# Designing a nanobody against ribosomal protein bS6

The target is small ribosomal subunit protein bS6 from Bacillota: MKIEYETMFILNPEQDQEADEGILNSLKSLIEKLEGEVGEVEDWGVRRLAYEINKIKEGHYFLLKFKSGPRVIPELEHFFRVNDGVLRYLVTREKG

The starting nanobody, numbered sequentially along the chain rather than by an antibody scheme: EVQLVESGGGLVQAGGSLRLSCVASGITLSKDRLAWYRQPPGNERDWVATIYDGSATYADSVKGRFTVSRDNAKNTLYLQMNSLEPEDTATYYCWDNKNKIWGQGTLVTVSS

The predicted pose of the binder on its target:
């Protein structure tokens, strides 16, 4: 049974596009390896952060929609925590 | 040698339309993550729209009124702006995320 999730994550706006794509591809691979389905990736552009993070005042905002079982969530959160390019993340369930 | 050049800005009445162009030289845009930003007078730069890999995303304030597109043969990024409002008054910049390059900006003034 698959649940509809979305994750918003904020990347360091100063990293190059290949670093951005590396993170995006790793997220997609992680979800797929755990039998999830990757949906749309939305790029919301660079925006001001509500608070500075390590003297960084702006972030590059992305939204990724996916369907999965709940076991993907701890793995996804671990991925975000260990990647230096990720400034912040939030994972939410669209239903339930 | 590498640059982005915006054009198409100007003075327009509320309710009107403009089409902005951003032409690249010295680089090829075809696979790049590209965006439009705008800076209203006396305010900070705001994200407007992004186009990448066949998908486009828009700020809520412009959704349904603006359309971003690219023409790879002309190495050009476009922004079609319809139903313009005075709050759309700003200098508009194109941005190439891959190369971290801004254009020079083109001023759009919307009069009531």
């Amino acid at each position: 049974m698959k649940i509809e999730y979305e994750t918003m994550f904020i990347l360091n706006p100063e990293q190059d596009q290949e670093a951005d794509e590396g993170i995006l591809n790793s997220l997609k691979s992680l979800i797929e390896k755990l039998e999830g389905e990757v949906g749309e990736v939305e790029d919301w552009g660079v925006r001001r952060l509500a608070y500075e993070i390590n003297k960084i005042k702006e972030g590059h905002y992305f939204l990724l929609k996916f369907k999965s079982g709940p076991r993907v969530i701890p793995e996804l959160e671990h991925f975000f925590r260990v990647n230096d390019g990720v400034l912040r993340y939030l994972v939410t369930r669209e239903k339930g | 040698e590498v640059q982005l050049v915006e054009s198409g800005g100007g003075l327009v009445q509320a309710g009107g339309s403009l089409r902005l162009s951003c032409v690249a030289s010295g680089i090829t845009l075809s696979k790049d993550r590209l965006a439009w930003y705008r800076q209203p007078p006396g305010n900070e730069r705001d994200w407007v729209a992004t186009i990448y890999d066949g998908s486009a995303t828009y700020a809520d304030s412009v959704k349904g009124r603006f359309t971003v597109s690219r023409d790879n043969a002309k190495n050009t990024l476009y922004l079609q702006m319809n139903s313009l409002e005075p709050e759309d008054t700003a200098t508009y910049y194109c941005w190439d995320n891959k190369n971290k390059i801004w254009g020079q900006g083109t001023l759009v003034t919307v009069s009531s």

All structures here are computed, and each change in binding is a model's assessment of the interface, not a measurement.

## CDR1 and CDR3 at the target helix

The first step is R33N, in the binder's CDR1. R33 forms salt bridges with target E21 and D43, rests against D43 and F62, and hydrogen bonds through its backbone to Q17. The mutation is predicted to be severely damaging, and the model can no longer place the nanobody with confidence. Asparagine is short and neutral, so it probably cannot replace an arginine that reaches acidic groups on both a helix and a strand of the target.

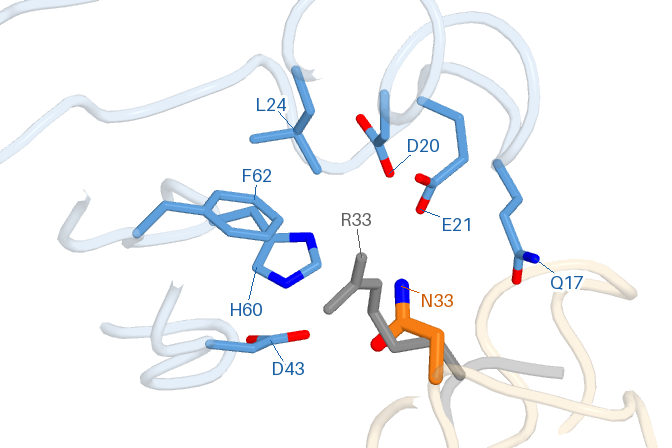
R33N overlaid on the parent's pose near target Q17, E21, D43 and F62, with the old side chain in gray, the new one in orange and target residues in blue. The close-ups each come from a single predicted structure, whose polar contacts are dashed; the text goes by what most predictions agree on, which may be fewer bonds.

Next comes K98R, in CDR3, where the lysine lies against target Q17 and makes a backbone hydrogen bond to it. Predicted affinity rises, and this variant becomes the parent. R98 stays against Q17 and adds a salt bridge to target E18, while binder K31 gains a backbone hydrogen bond to Q17. The charge is unchanged, so the benefit may come from the longer reach and broader hydrogen-bonding group of arginine.

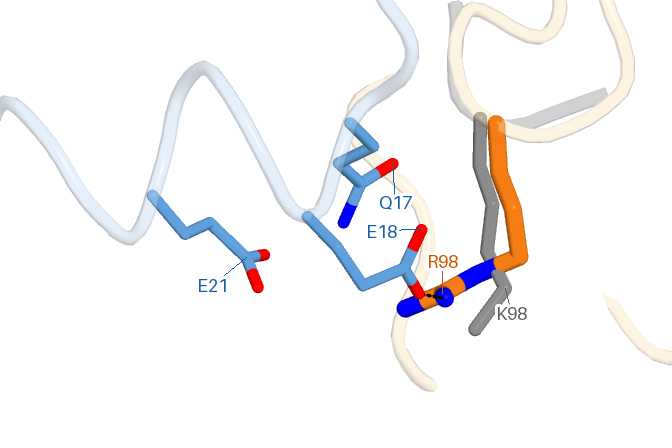
K98R beside target Q17, E18 and E21.

D32N+R33E+T57Y changes CDR1 and CDR2 together. In the parent, D32 only grazes target Q17, R33 pairs with D43 and contacts Q17 and F62, and T57 sits against D43 and hydrogen bonds to its backbone. The combination scores far below the parent, with no reliable predicted complex. R33E is the natural suspect, since it puts a negative charge by D43 at a position already sensitive to change, but the three effects cannot be separated.

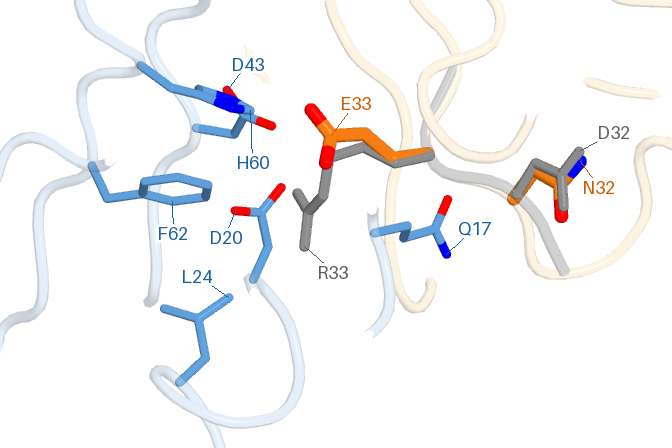
R33E and D32N overlaid on the parent's pose, with target Q17, D20, D43 and F62.

## CDR2 and the target strand

T57W alone replaces the threonine that contacts target D43 and its backbone. The variant is predicted to bind more tightly and is carried forward. W57 spreads across target E40, E42 and D43 and hydrogen bonds to E40. Acidic side chains have nonpolar stems, and a broad indole ring can plausibly cover more of them than threonine can.

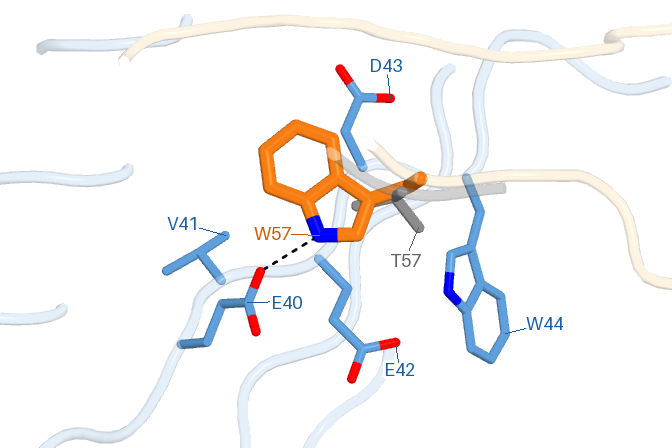
T57W against the target segment from E40 to W44.

W57T+N97G takes that ring off target E40, E42 and D43 and also removes the CDR3 asparagine that hydrogen bonds to target D20. Predicted affinity falls sharply, and the binding mode becomes uncertain. Restoring T57 by itself would simply recreate the previous parent, which has a defined pose, so the loss of the pose points to N97G. Glycine gives up the bond to D20 and may also make the loop too flexible.

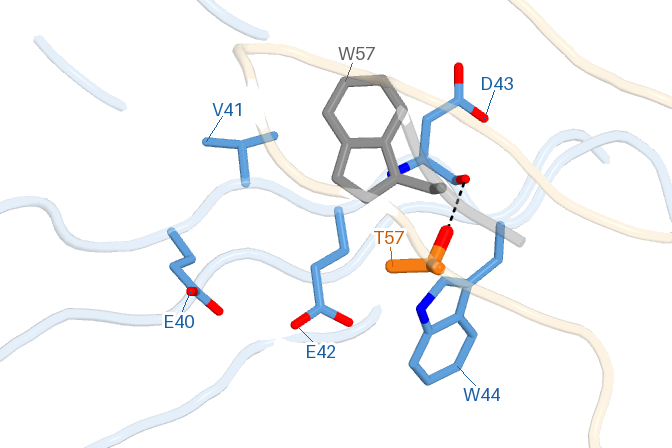
W57T beside target E40, E42 and D43.

W57K puts a lysine where the tryptophan covers target E40, E42 and D43. This is computed to be strongly unfavorable, and no convincing complex emerges. A positive charge might seem ideal among these acids, yet both neutral threonine and tryptophan do better. The site may prefer a fairly rigid side chain lying against the strand to a flexible, charged one.

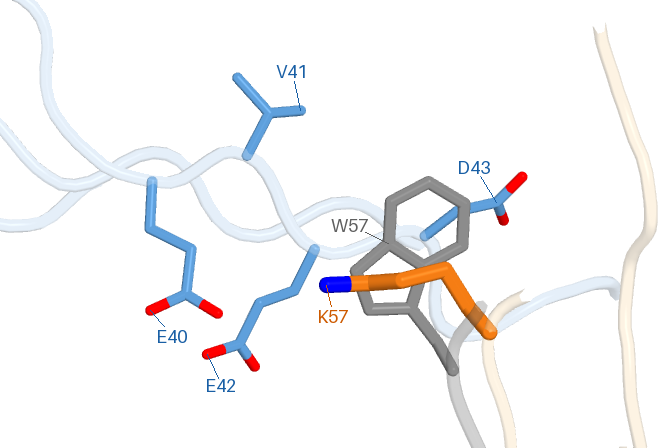
W57K beside target E40, V41, E42 and D43.

## The loops around Q17 and E21

Back in CDR1, D32Y replaces an aspartate that has only marginal contact with target Q17. The variant is predicted to bind more weakly, so the parent stays. Tyrosine also just brushes Q17, meaning that its extra bulk buys no new interface. The contacts do not explain the decline.

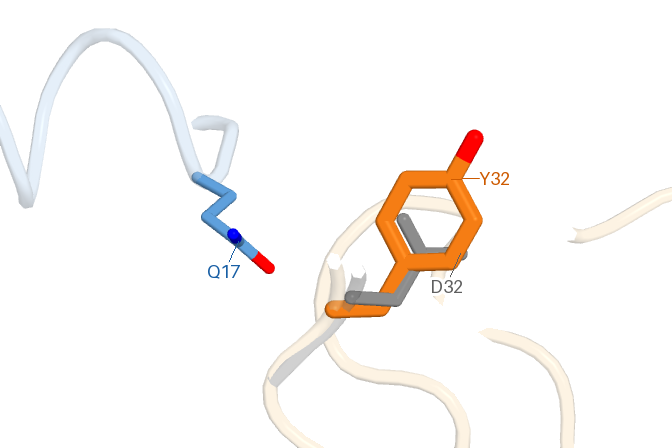
D32Y near target Q17.

Y52S shortens the CDR2 tyrosine that hydrogen bonds to target E21. It is predicted to be highly damaging, leaving the nanobody without a dependable placement. Serine keeps a hydroxyl but holds it much closer to the backbone, probably out of reach of E21, and has no ring to fill the space between.

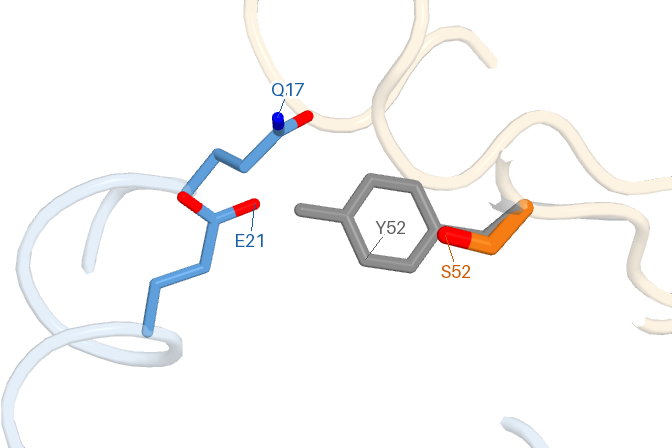
Y52S overlaid on the parent's pose, with target Q17 and E21.

## CDR3 and the target loop before the helix

K100Y exchanges a CDR3 lysine that hydrogen bonds to the backbone of target P13 and Q15. It is predicted to be tolerated, with essentially no change, and is not adopted. Y100 leans on target E14, and binder N97 gains packing and hydrogen bonds with Q17, while W57 loses its hydrogen bond to E40. These gains and losses may roughly cancel, and position 100 does not appear to need a positive charge.

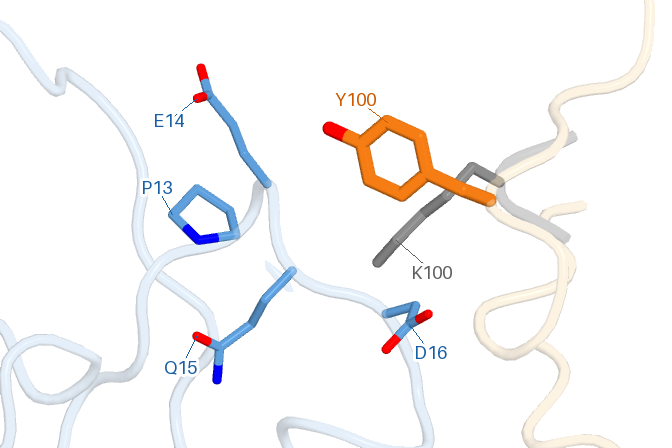
K100Y beside target P13, E14, Q15 and D16.

N97Q+K100R lengthens two CDR3 side chains, the asparagine bonded to target D20 and the lysine bonded to the backbone of P13 and Q15. The pair is predicted to be advantageous and becomes the new parent. Q97 keeps the D20 hydrogen bond, adds one to the Q15 backbone and nestles against D16 and Q17. R100 forms a salt bridge with E14, hydrogen bonds to its backbone and contacts D16. Elsewhere, binder R33 settles against Q17 and framework D46 pairs with target R48, although W57 loses its bond to E40. The added reach seems to let CDR3 engage both the loop and the start of the helix, but neither mutation can be credited alone.

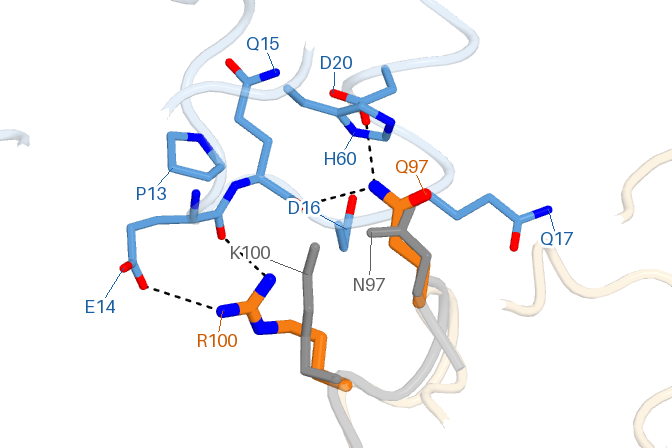
N97Q and K100R with target P13 through Q17 and D20.

## CDR1, CDR2 and their surroundings

T50Y+Y52S alters two CDR2 residues: T50 rests against target D43, and Y52 now meets E21 through packing. The variant scores far below the parent, and its position on the target is unresolved. Y52S was already enough to do this in an earlier parent, so we learn little about T50Y, except that a tyrosine at 50 does not make up for losing the one at 52.

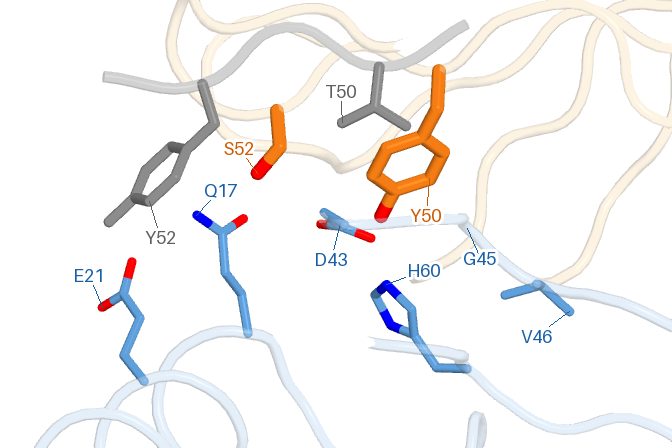
T50Y and Y52S with target Q17, E21, D43 and V46.

L29I changes a CDR1 leucine that has no consistent contact with the target. Predicted affinity stays about level, and the parent is retained. Isoleucine makes no lasting contact either, as one might expect of a conservative swap outside the binding surface.

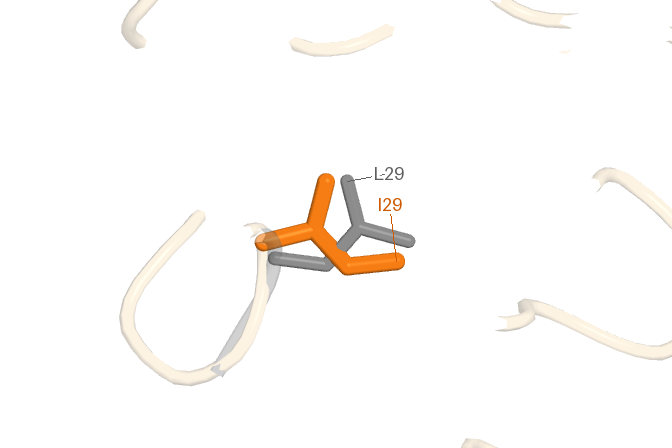
L29I, with no target residue close enough to be drawn.

D32S+G54T+R100Q touches all three CDRs. D32 skims target Q17, G54 has no regular partner on the target, and R100 bonds to E14 and lies against D16. The combination is computed to be favorable, and all three mutations are carried forward. S32 remains at the fringe of Q17, T54 still makes no persistent contact, and Q100 keeps only the contact with D16. The E14 salt bridge is gone, as is the one between binder R98 and target E18. The contacts do not account for the gain, and it cannot be assigned to one mutation, but neither salt bridge appears essential.

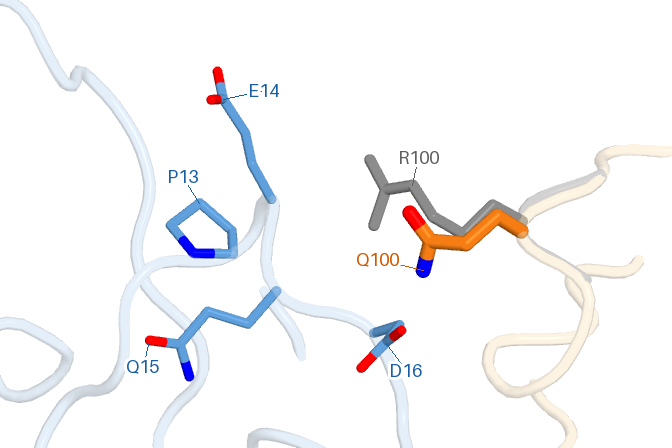
R100Q beside target P13, E14, Q15 and D16.

S32K+Y52G replaces the serine at the edge of target Q17 and the tyrosine lying against E21. Predicted affinity drops steeply, and the model finds no trustworthy arrangement. Removing the ring at 52 is a likely cause, given the result with serine there, though the lysine at 32 could contribute.

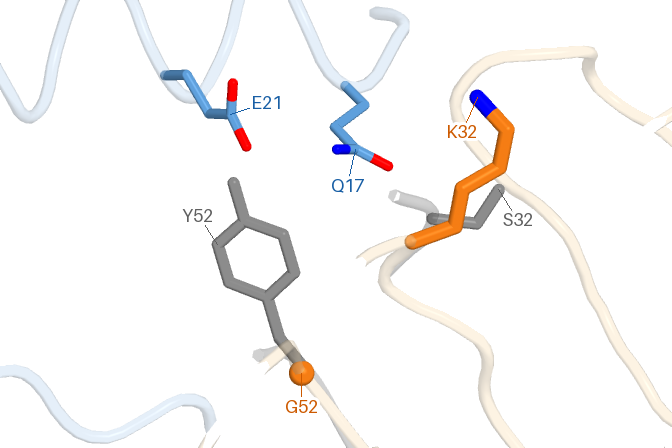
Y52G and S32K overlaid on the parent's pose, with target Q17 and E21.

S32H+T50Y puts rings in place of two small residues, one just touching target Q17 and the other set against D43. The variant is predicted to bind much more weakly, without a well-defined pose. Y52 is intact here, which raises the suspicion that tyrosine at 50 crowds D43. However, a ring at 32 was also unfavorable in the D32Y prediction, so either mutation or both could be responsible.

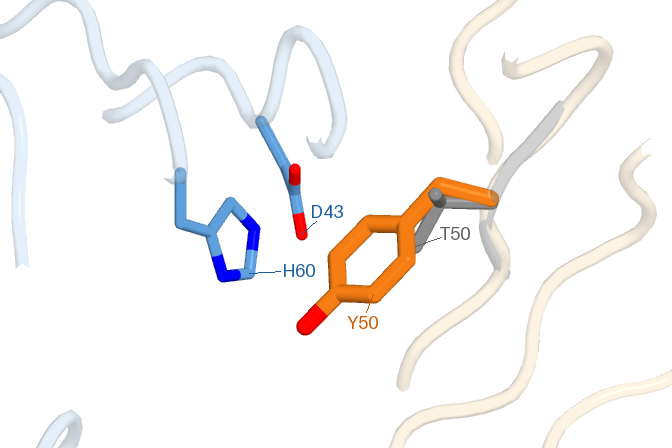
T50Y overlaid on the parent's pose, with target D43 and H60.

R33N is now tried in the current parent, where R33 forms a salt bridge with target D43, lies against Q17 and bonds to it through the backbone. Again the mutation is predicted to be severely damaging, and the complex cannot be modelled with confidence. The changes accumulated elsewhere apparently do not relieve the dependence on this arginine, whose pairing with D43 has persisted even as its other contacts have shifted.

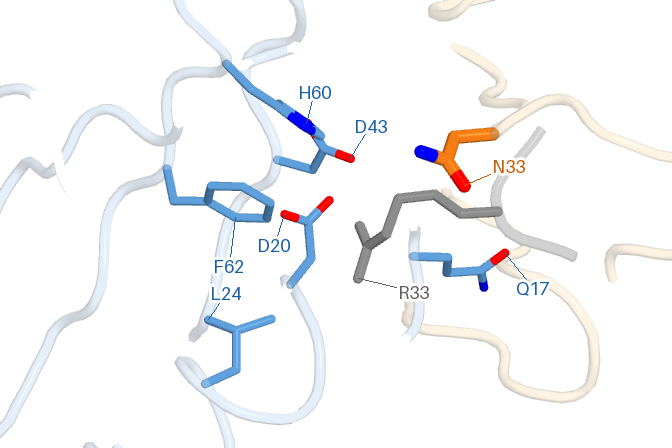
R33N with target Q17, D20, D43 and F62.

## The whole interface

The best design carries D32S+G54T+T57W+N97Q+K98R+K100Q. It is predicted to bind far more tightly than the starting nanobody, and its interface is modelled with confidence.

Its sequence is: EVQLVESGGGLVQAGGSLRLSCVASGITLSKSRLAWYRQPPGNERDWVATIYDTSAWYADSVKGRFTVSRDNAKNTLYLQMNSLEPEDTATYYCWDQRNQIWGQGTLVTVSS

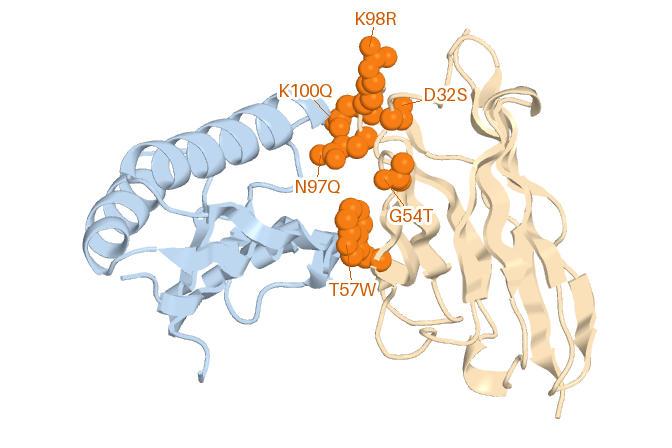
The final complex, with the target in pale blue, the binder in pale orange and side chains that differ from the start as orange spheres.

The predictions favor a binder that holds two parts of bS6 at once: the loop and helix from Q15 to E21, and the strand from E42 to R48. Binder R33 links them by contacting Q17 and pairing with D43, so this position appears to need a long, positively charged side chain. Aromatic rings are favored at 52, against target E21, and at 57, across E42 and D43. In CDR3, the preferred design has a polar amide at 97 to hydrogen bond with target D20 and an arginine at 98 against Q17. Position 100 is more permissive, and the small residues at 32 and 50 look safest kept small. Framework Y37, E44 and W47 complete the modelled interface, with Y37 at target V46, E44 paired with R48 and W47 along D43 to G45 and R47, though no step tests them.

The predictions argue against shortening R33 or Y52, placing glycine at 97 or tyrosine at 32, and, less certainly, adding bulk at 50. They also caution against adding positive charge just because the surface is acidic: lysine at 57 is computed to be strongly unfavorable, and the best design does without the salt bridges to target E14 and E18.